The target was a methylated-DNA-[protein]-cysteine S-methyltransferase DNA binding domain-containing protein.

Target sequence: MTVVDEVRDAVCSIPAGAVASYGDVGQRVGVGARQVGRAMSLLDENVPWWRVVYTDGTPPSCHGGRAPVLLRDEGTPMRGARVDMTRARHHWTP

Starting binder: SKELRKRQERIAEELYEEFVKRFGVPNEKKRLIFIQALYAYRFHRRRGASLEEILESFYSNYKRYFPEEQREAFKELLREMLRRIEAAQ

Modelled complex:
Amino acid sequence: MTVVDEVRDAVCSIPAGAVASYGDVGQRVGVGARQVGRAMSLLDENVPWWRVVYTDGTPPSCHGGRAPVLLRDEGTPMRGARVDMTRARHHWTP
Amino acid sequence: SKELRKRQERIAEELYEEFVKRFGVPNEKKRLIFIQALYAYRFHRRRGASLEEILESFYSNYKRYFPEEQREAFKELLREMLRRIEAAQ
């Protein structure tokens, strides 16, 4: 399994309406947040990239800034322009 | 491997196409849900989840994107998809 494969699988496991930070994904797959960001840039459109956000809830700005629309469509708890991380953060079971 | 992953994606696409045959209208969001189910399966299966646990969790989260009359078929096709993906390993 490559890092890209591990990140793809982990991100697709985030349910609609929830999010994870780049650090959360990194912790789950055994790499750093920067390496997650690099892997995300190599993924195709089949992955729910908008569910991976910054730790403060700031949505990713890639893909023409479409993440906020996609997050709201899924009913993701929002606090202004940011995801409400206290309500929306996904926790993978061990 | 890349070859196994592409084969598994084709299985997911085929089950989505069967869904479209039954209900007549292609929908990109629903297609992506089938593909995401494959990768959620890969993630959870490696961590010891049963096929039934994966199916029930994914269905529960995503059934809201399907009208009531389509939900039984959606679950049935997901089950068959996961079974074929498991067998193809």
């Amino acid at each position: 399994m490559t890092v890209v494969d591990e990140v793809r699988d982990a991100v697709c496991s985030i349910p609609a309406g929830a999010v994870a930070s780049y650090g959360d994904v990194g912790q789950r797959v055994g790499v750093g947040a920067r390496q997650v960001g690099r892997a995300m840039s190599l993924l195709d459109e089949n992955v729910p990239w908008w569910r991976v956000v910054y730790t403060d809830g700031t949505p990713p700005s890639c893909h023409g800034g479409r993440a906020p629309v996609l997050l709201r469509d899924e009913g993701t708890p929002m606090r202004g322009a940011r995801v409400d991380m206290t309500r929306a953060r996904h926790h993978w079971t061990p | 491997s890349k070859e196994l992953r592409k084969r598994q994606e084709r299985i997911a696409e085929e089950l989505y196409e069967e869904f479209v045959k039954r209900f007549g209208v292609p929908n990109e969001k629903k297609r992506l849900i089938f593909i995401q189910a494959l990768y959620a399966y890969r993630f959870h299966r490696r961590r010891g989840a049963s096929l039934e646990e994966i199916l029930e969790s994914f269905y529960s989260n995503y059934k809201r994107y399907f009208p009531e009359e389509q939900r039984e078929a959606f679950k049935e096709l997901l089950r068959e998809m996961l079974r074929r993906i498991e067998a193809a390993q």

The site on the target combined helical residues, including Arg8, Asp9, Cys12, Ser13, Arg28 and Arg51, with loop residues such as Pro15, Ala16, Asn46, Pro48 and Trp92. The binder, a helical miniprotein of 89 residues, faced it mainly with its second and third helices. All structures and outcomes here came from a structural model and remain unverified predictions. Each swap was compared with the best design up to that point, the parent sequence.

## Round 1: L55A

Leu55, in binder helix 3, had no consistent contact with the target. Shortening it to alanine made the modelled interaction much weaker. Ala55 made no lasting contact either, and the binder's Asn61 lost its hydrogen bond to the backbone of target Ala16. The leucine may have supported the binder's own fold.

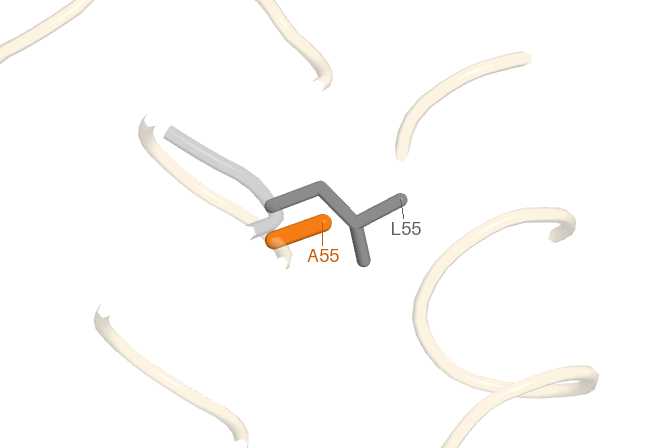
L55A, with no target residue near enough to draw; close-ups show the old side chain in gray, the new one in orange and target residues in blue. Only one of the repeated predictions is pictured each time, with dashes for its possible hydrogen bonds; some don't hold up in repeat predictions, and the text doesn't count them.

## Round 2: I35L

Ile35, in binder helix 2, rested against target Asn46. Its isomer leucine underperformed in silico. Leu35 did not hold that contact, and the binder's Leu32 also lost touch with Asn46. The fit probably depended on isoleucine's shape, which branches closer to the backbone.

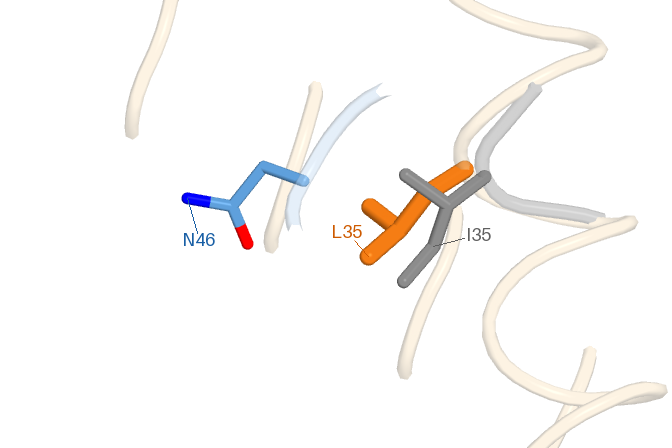
I35L beside target Asn46.

## Round 3: H44F

The binder's His44, in helix 2, lay against target Ser13. Phenylalanine here was predicted to be strongly deleterious. It kept Ser13 and reached target Trp92, Thr93 and Pro94, but the binder's Arg5 and Asn61 lost interactions. The larger ring may have gained its contacts by shifting the whole binder.

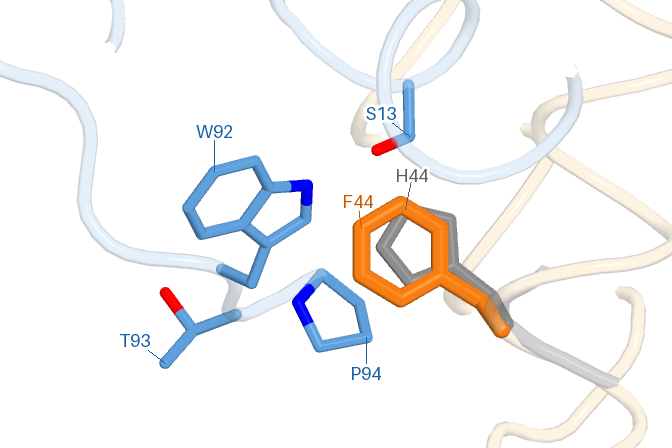
H44F with target Ser13, Trp92, Thr93 and Pro94.

## Round 4: R5E

Arg5, in binder helix 1, leaned on target Arg8 despite their shared positive charge. With glutamate, the modelled interaction became far weaker. Glu5 formed a salt bridge with Arg8 but sat near the negative target Asp5, and the binder's Ile35 lost Asn46. The bridge apparently could not replace arginine's packing.

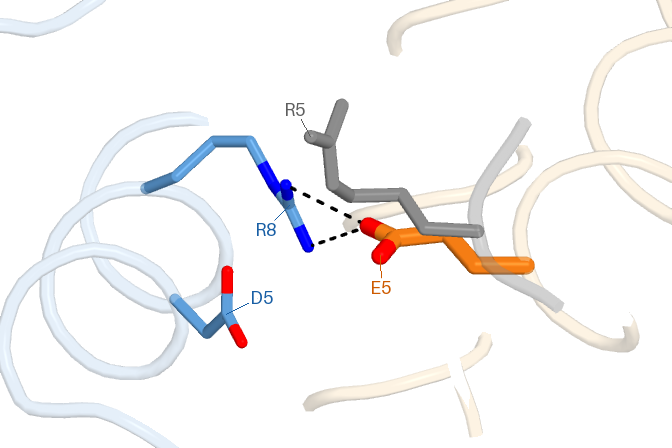
R5E between target Asp5 and Arg8.

## Round 5: Y39F

Tyr39, in binder helix 2, nestled against target Arg8, Asp9 and Cys12. Phenylalanine, which lacks only the hydroxyl, underperformed badly in silico. The model could no longer place the binder reliably. The hydroxyl may have suited these polar surroundings, although no hydrogen bond from it had been seen.

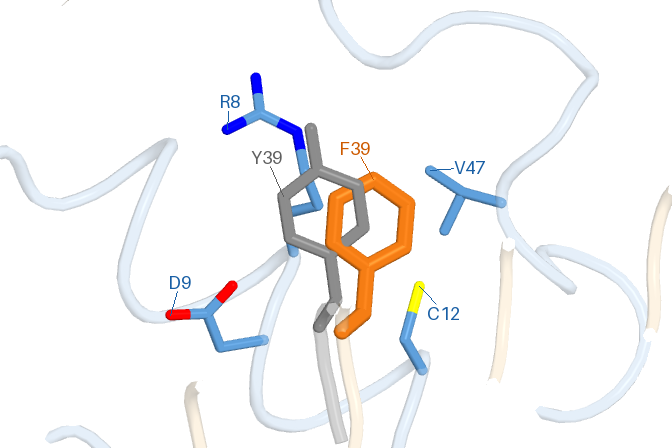
Y39F with target Arg8, Asp9, Cys12 and Val47.

## Round 6: N61D

From binder helix 3, Asn61 touched target Pro15 and hydrogen-bonded to the Ala16 backbone. The swap to aspartate was predicted to be highly deleterious. Asp61 kept Pro15 but lost the bond. Aspartate cannot donate a hydrogen bond as asparagine does, and its charge was probably costly beside this nonpolar loop.

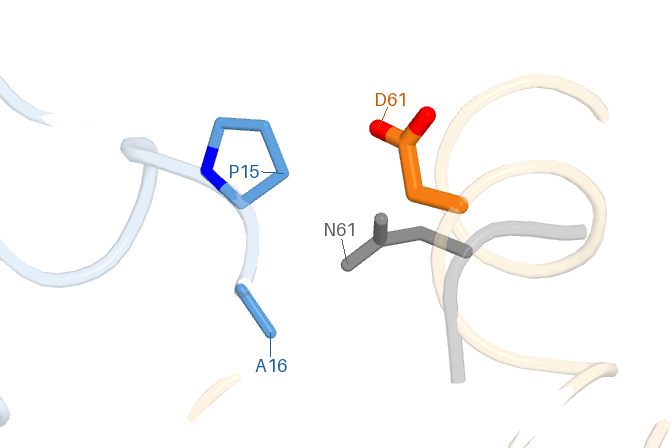
N61D next to target Pro15 and Ala16.

## Round 7: R47F

Arg47, in binder helix 2, sat near the similarly charged target Arg28. Phenylalanine left the modelled interaction much weaker. No dependable binding arrangement emerged, and the contacts did not explain why removing an apparent repulsion cost so much.

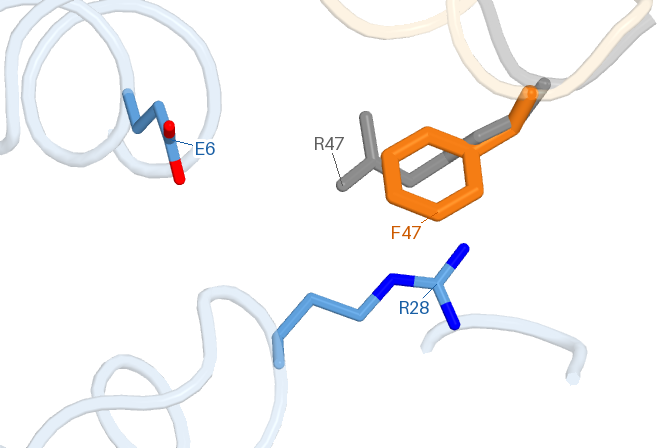
R47F near target Glu6 and Arg28.

## Round 8: R5K

The binder's Arg5, alongside target Arg8, was next exchanged for lysine. This variant underperformed by a wide margin in silico, and its placement was uncertain. Since both keeping and reversing the charge had fared poorly, arginine's flat guanidinium group, which can stack against another arginine, seemed the likely requirement.

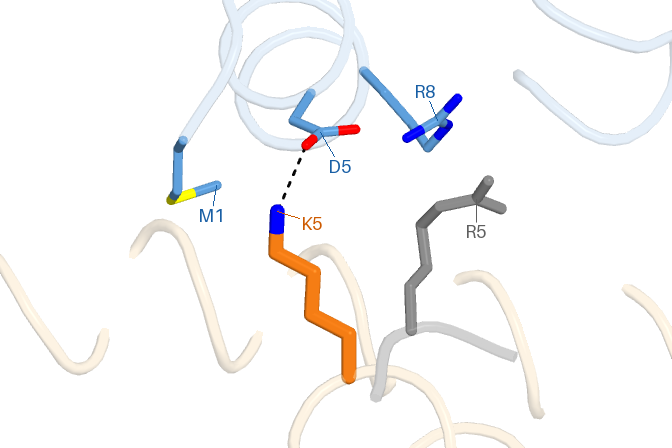
R5K with target Met1, Asp5 and Arg8.

## Round 9: I35F

Phenylalanine replaced the binder's Ile35, which had rested on target Asn46. The predicted effect was severely deleterious. The ring only grazed Asn46, while binder Arg5 lost its packing with target Arg8 and Tyr39 lost Asp9. As with leucine, shape seemed to matter more than hydrophobicity.

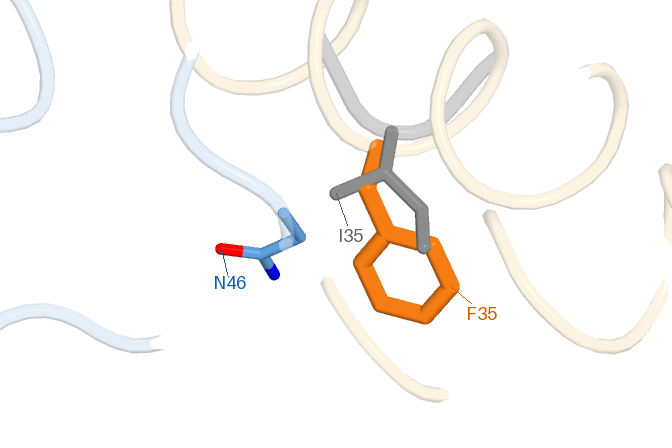
I35F beside target Asn46.

## Round 10: Q36D

Gln36, in binder helix 2, lay against target Pro48. Aspartate made the modelled interaction far weaker. The binder had no trustworthy position, so new contacts could not be read. A shorter, charged side chain was plausibly a poor partner for the proline ring.

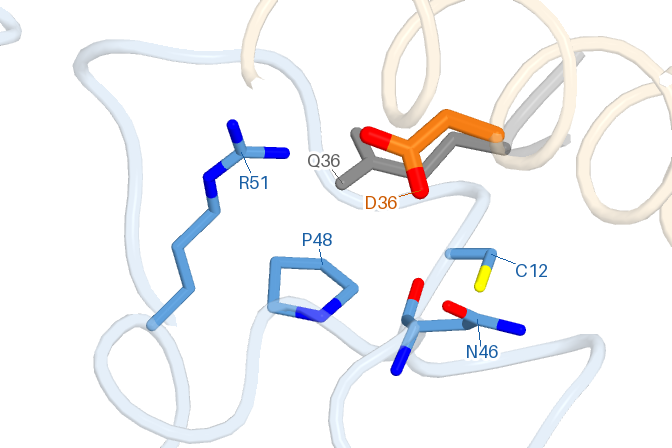
Q36D laid onto the parent's pose, with target Cys12, Asn46, Pro48 and Arg51.

## Round 11: Y65F

Tyr65, in binder helix 3, covered target Ala16. The phenylalanine variant outperformed the parent sequence in silico. Phe65 kept that contact, and the binder's Arg64 gained a hydrogen bond to the Ala16 backbone as Asn61 lost its own. A purely nonpolar ring probably suited the alanine better. Y65F was carried forward.

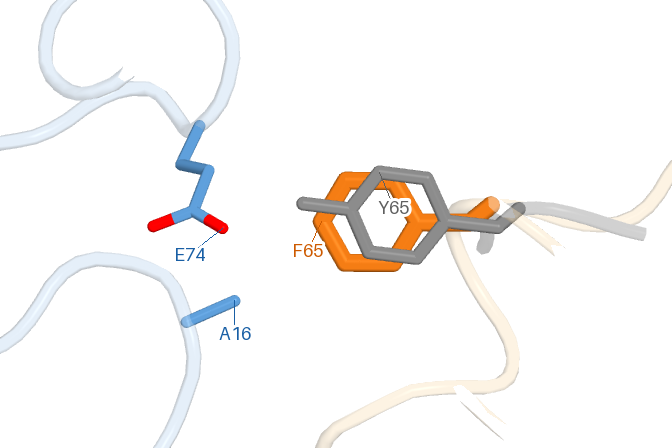
Y65F with target Ala16 and Glu74.

## Round 12: F43Y

Phe43, in binder helix 2, sat among target Asp9, Ala10, Ser13, Arg28 and Trp92. Adding a hydroxyl was predicted to be very deleterious. Tyr43 hydrogen-bonded to Arg28, and binder Arg46 and Asn61 gained polar interactions. However, packing was lost between Gln36 and target Pro48, Tyr39 and Asp9, and Asn61 and Pro15. Accommodating the hydroxyl likely displaced the binder.

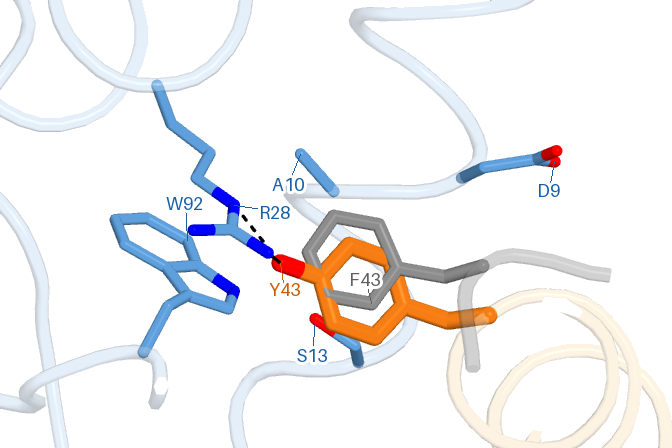
F43Y among target Asp9, Ala10, Ser13, Arg28 and Trp92.

## Round 13: F43K

The binder's Phe43, in the same hollow between target Asp9 and Trp92, was changed to lysine. The modelled interaction weakened sharply, and no reliable complex was found. Together with the tyrosine result, this suggested that the hollow preferred a nonpolar ring of phenylalanine's size.

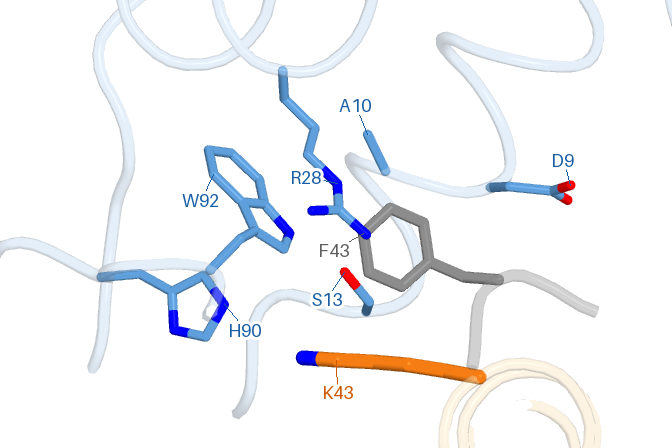
F43K with target Asp9, Ala10, Ser13, Arg28, His90 and Trp92.

## Round 14: Q36E

In the current parent sequence, Gln36 both touched target Pro48 and hydrogen-bonded to Arg51. Glutamate fell far short of it in silico. Glu36 formed a salt bridge with Arg51 but lost Pro48. As with aspartate, confining a charge in the interface may have cost more than it returned.

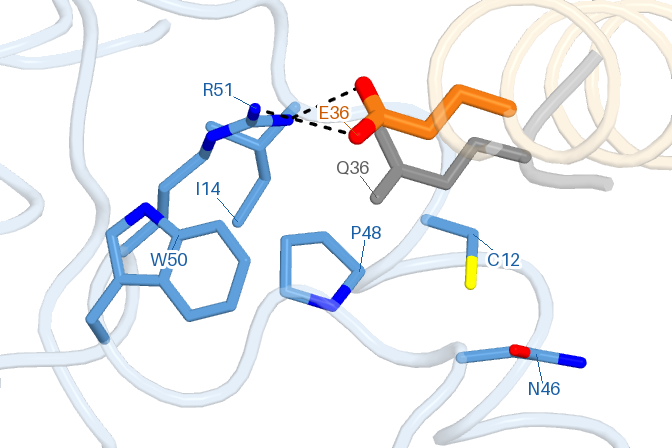
Q36E with target Cys12, Ile14, Asn46, Pro48, Trp50 and Arg51.

## Round 15: K2E

Lys2, at the start of binder helix 1, had no lasting target contact. Glutamate was predicted to be beneficial. Its only apparent interaction was with the similarly charged target Asp5, which did not explain the gain. Negative charge often stabilizes a helix's N-terminal end and may have done so here. K2E joined Y65F in the parent sequence.

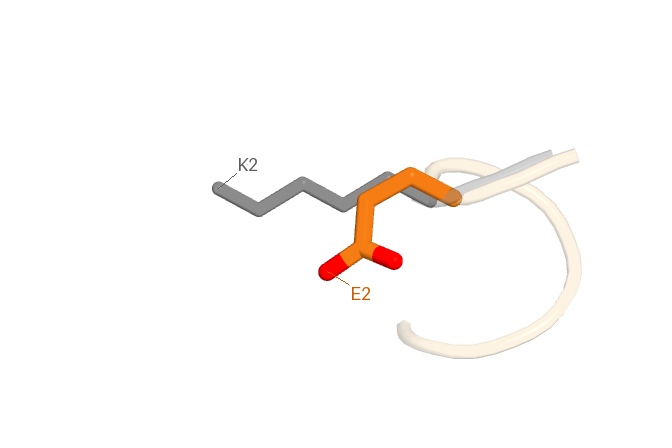
K2E, with no target residue near enough to draw.

## Round 16: L32M

Leu32, in binder helix 2, touched target Asn46. Methionine was predicted to be roughly neutral. It kept Asn46 and reached target Trp50, while binder Gln36 traded its hydrogen bond to Arg51 for one to the Asn46 backbone, and Asn61 regained its bond to Ala16. These changes seemed to balance, and the parent sequence kept leucine.

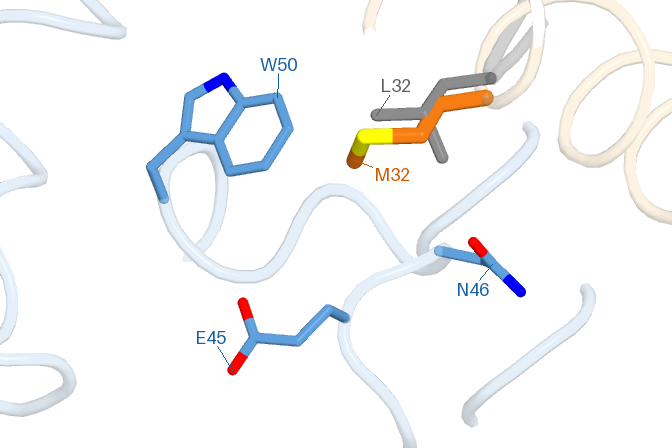
L32M with target Glu45, Asn46 and Trp50.

## Round 17: Q36R

Arginine replaced the binder's Gln36, the partner of target Pro48 and Arg51. The modelled interaction grew much weaker, and the binder's placement was unresolved. Bulk and repulsion from Arg51 were possible causes. With both acids also faring poorly, the position appeared to need a neutral side chain.

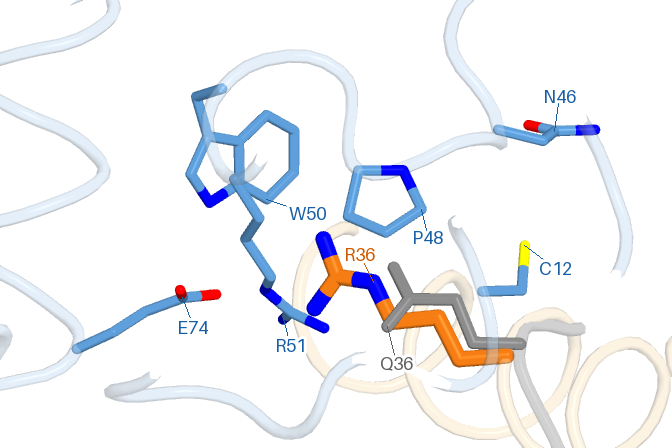
Q36R laid onto the parent's pose, with target Cys12, Asn46, Pro48, Trp50, Arg51 and Glu74.

## The final design

The best design carried K2E/Y65F. It far outperformed the starting binder in silico, and its interface was predicted with confidence.

Final binder: SEELRKRQERIAEELYEEFVKRFGVPNEKKRLIFIQALYAYRFHRRRGASLEEILESFYSNYKRFFPEEQREAFKELLREMLRRIEAAQ

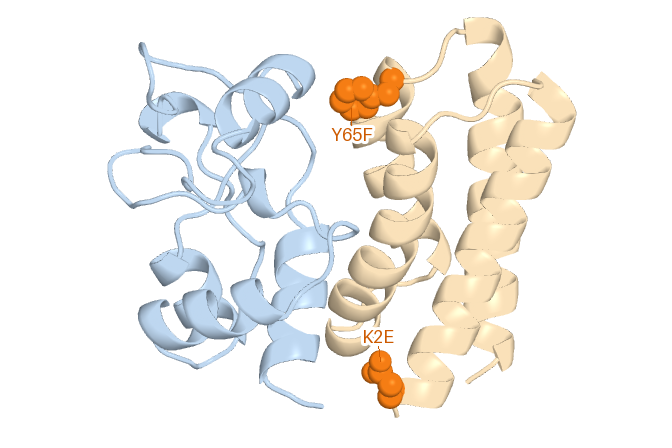
The final complex, with the target in pale blue, the binder in pale orange and the side chains changed by K2E/Y65F as orange spheres.

## What the target wanted

The predictions favored a closely fitted binder helix 2: Phe43 between target Asp9 and Trp92, Tyr39 with its hydroxyl beside Arg8 and Cys12, neutral Gln36 at Pro48 and Arg51, and branched Ile35 at Asn46. Position 32 accepted leucine or methionine, while His44 and Arg47 were each preferred to phenylalanine. Salt bridges from binder Arg42 and Arg46 to target Asp9, and from Lys29 to Asp73, persisted but were not tested.

In binder helix 3, the model favored nonpolar Phe65 and uncharged Asn61 against the target's Pro15 and Ala16, with untested Tyr62 and Arg64 supplying hydrogen bonds. Helix 1 did best with Arg5 against target Arg8 and glutamate at position 2.

The predictions argued against charges at binder positions 36, 43 and 61, larger rings at 35, 43 and 44, and trimming Leu55 away from the interface. New salt bridges or hydrogen bonds were not favored when they came at the expense of existing packing.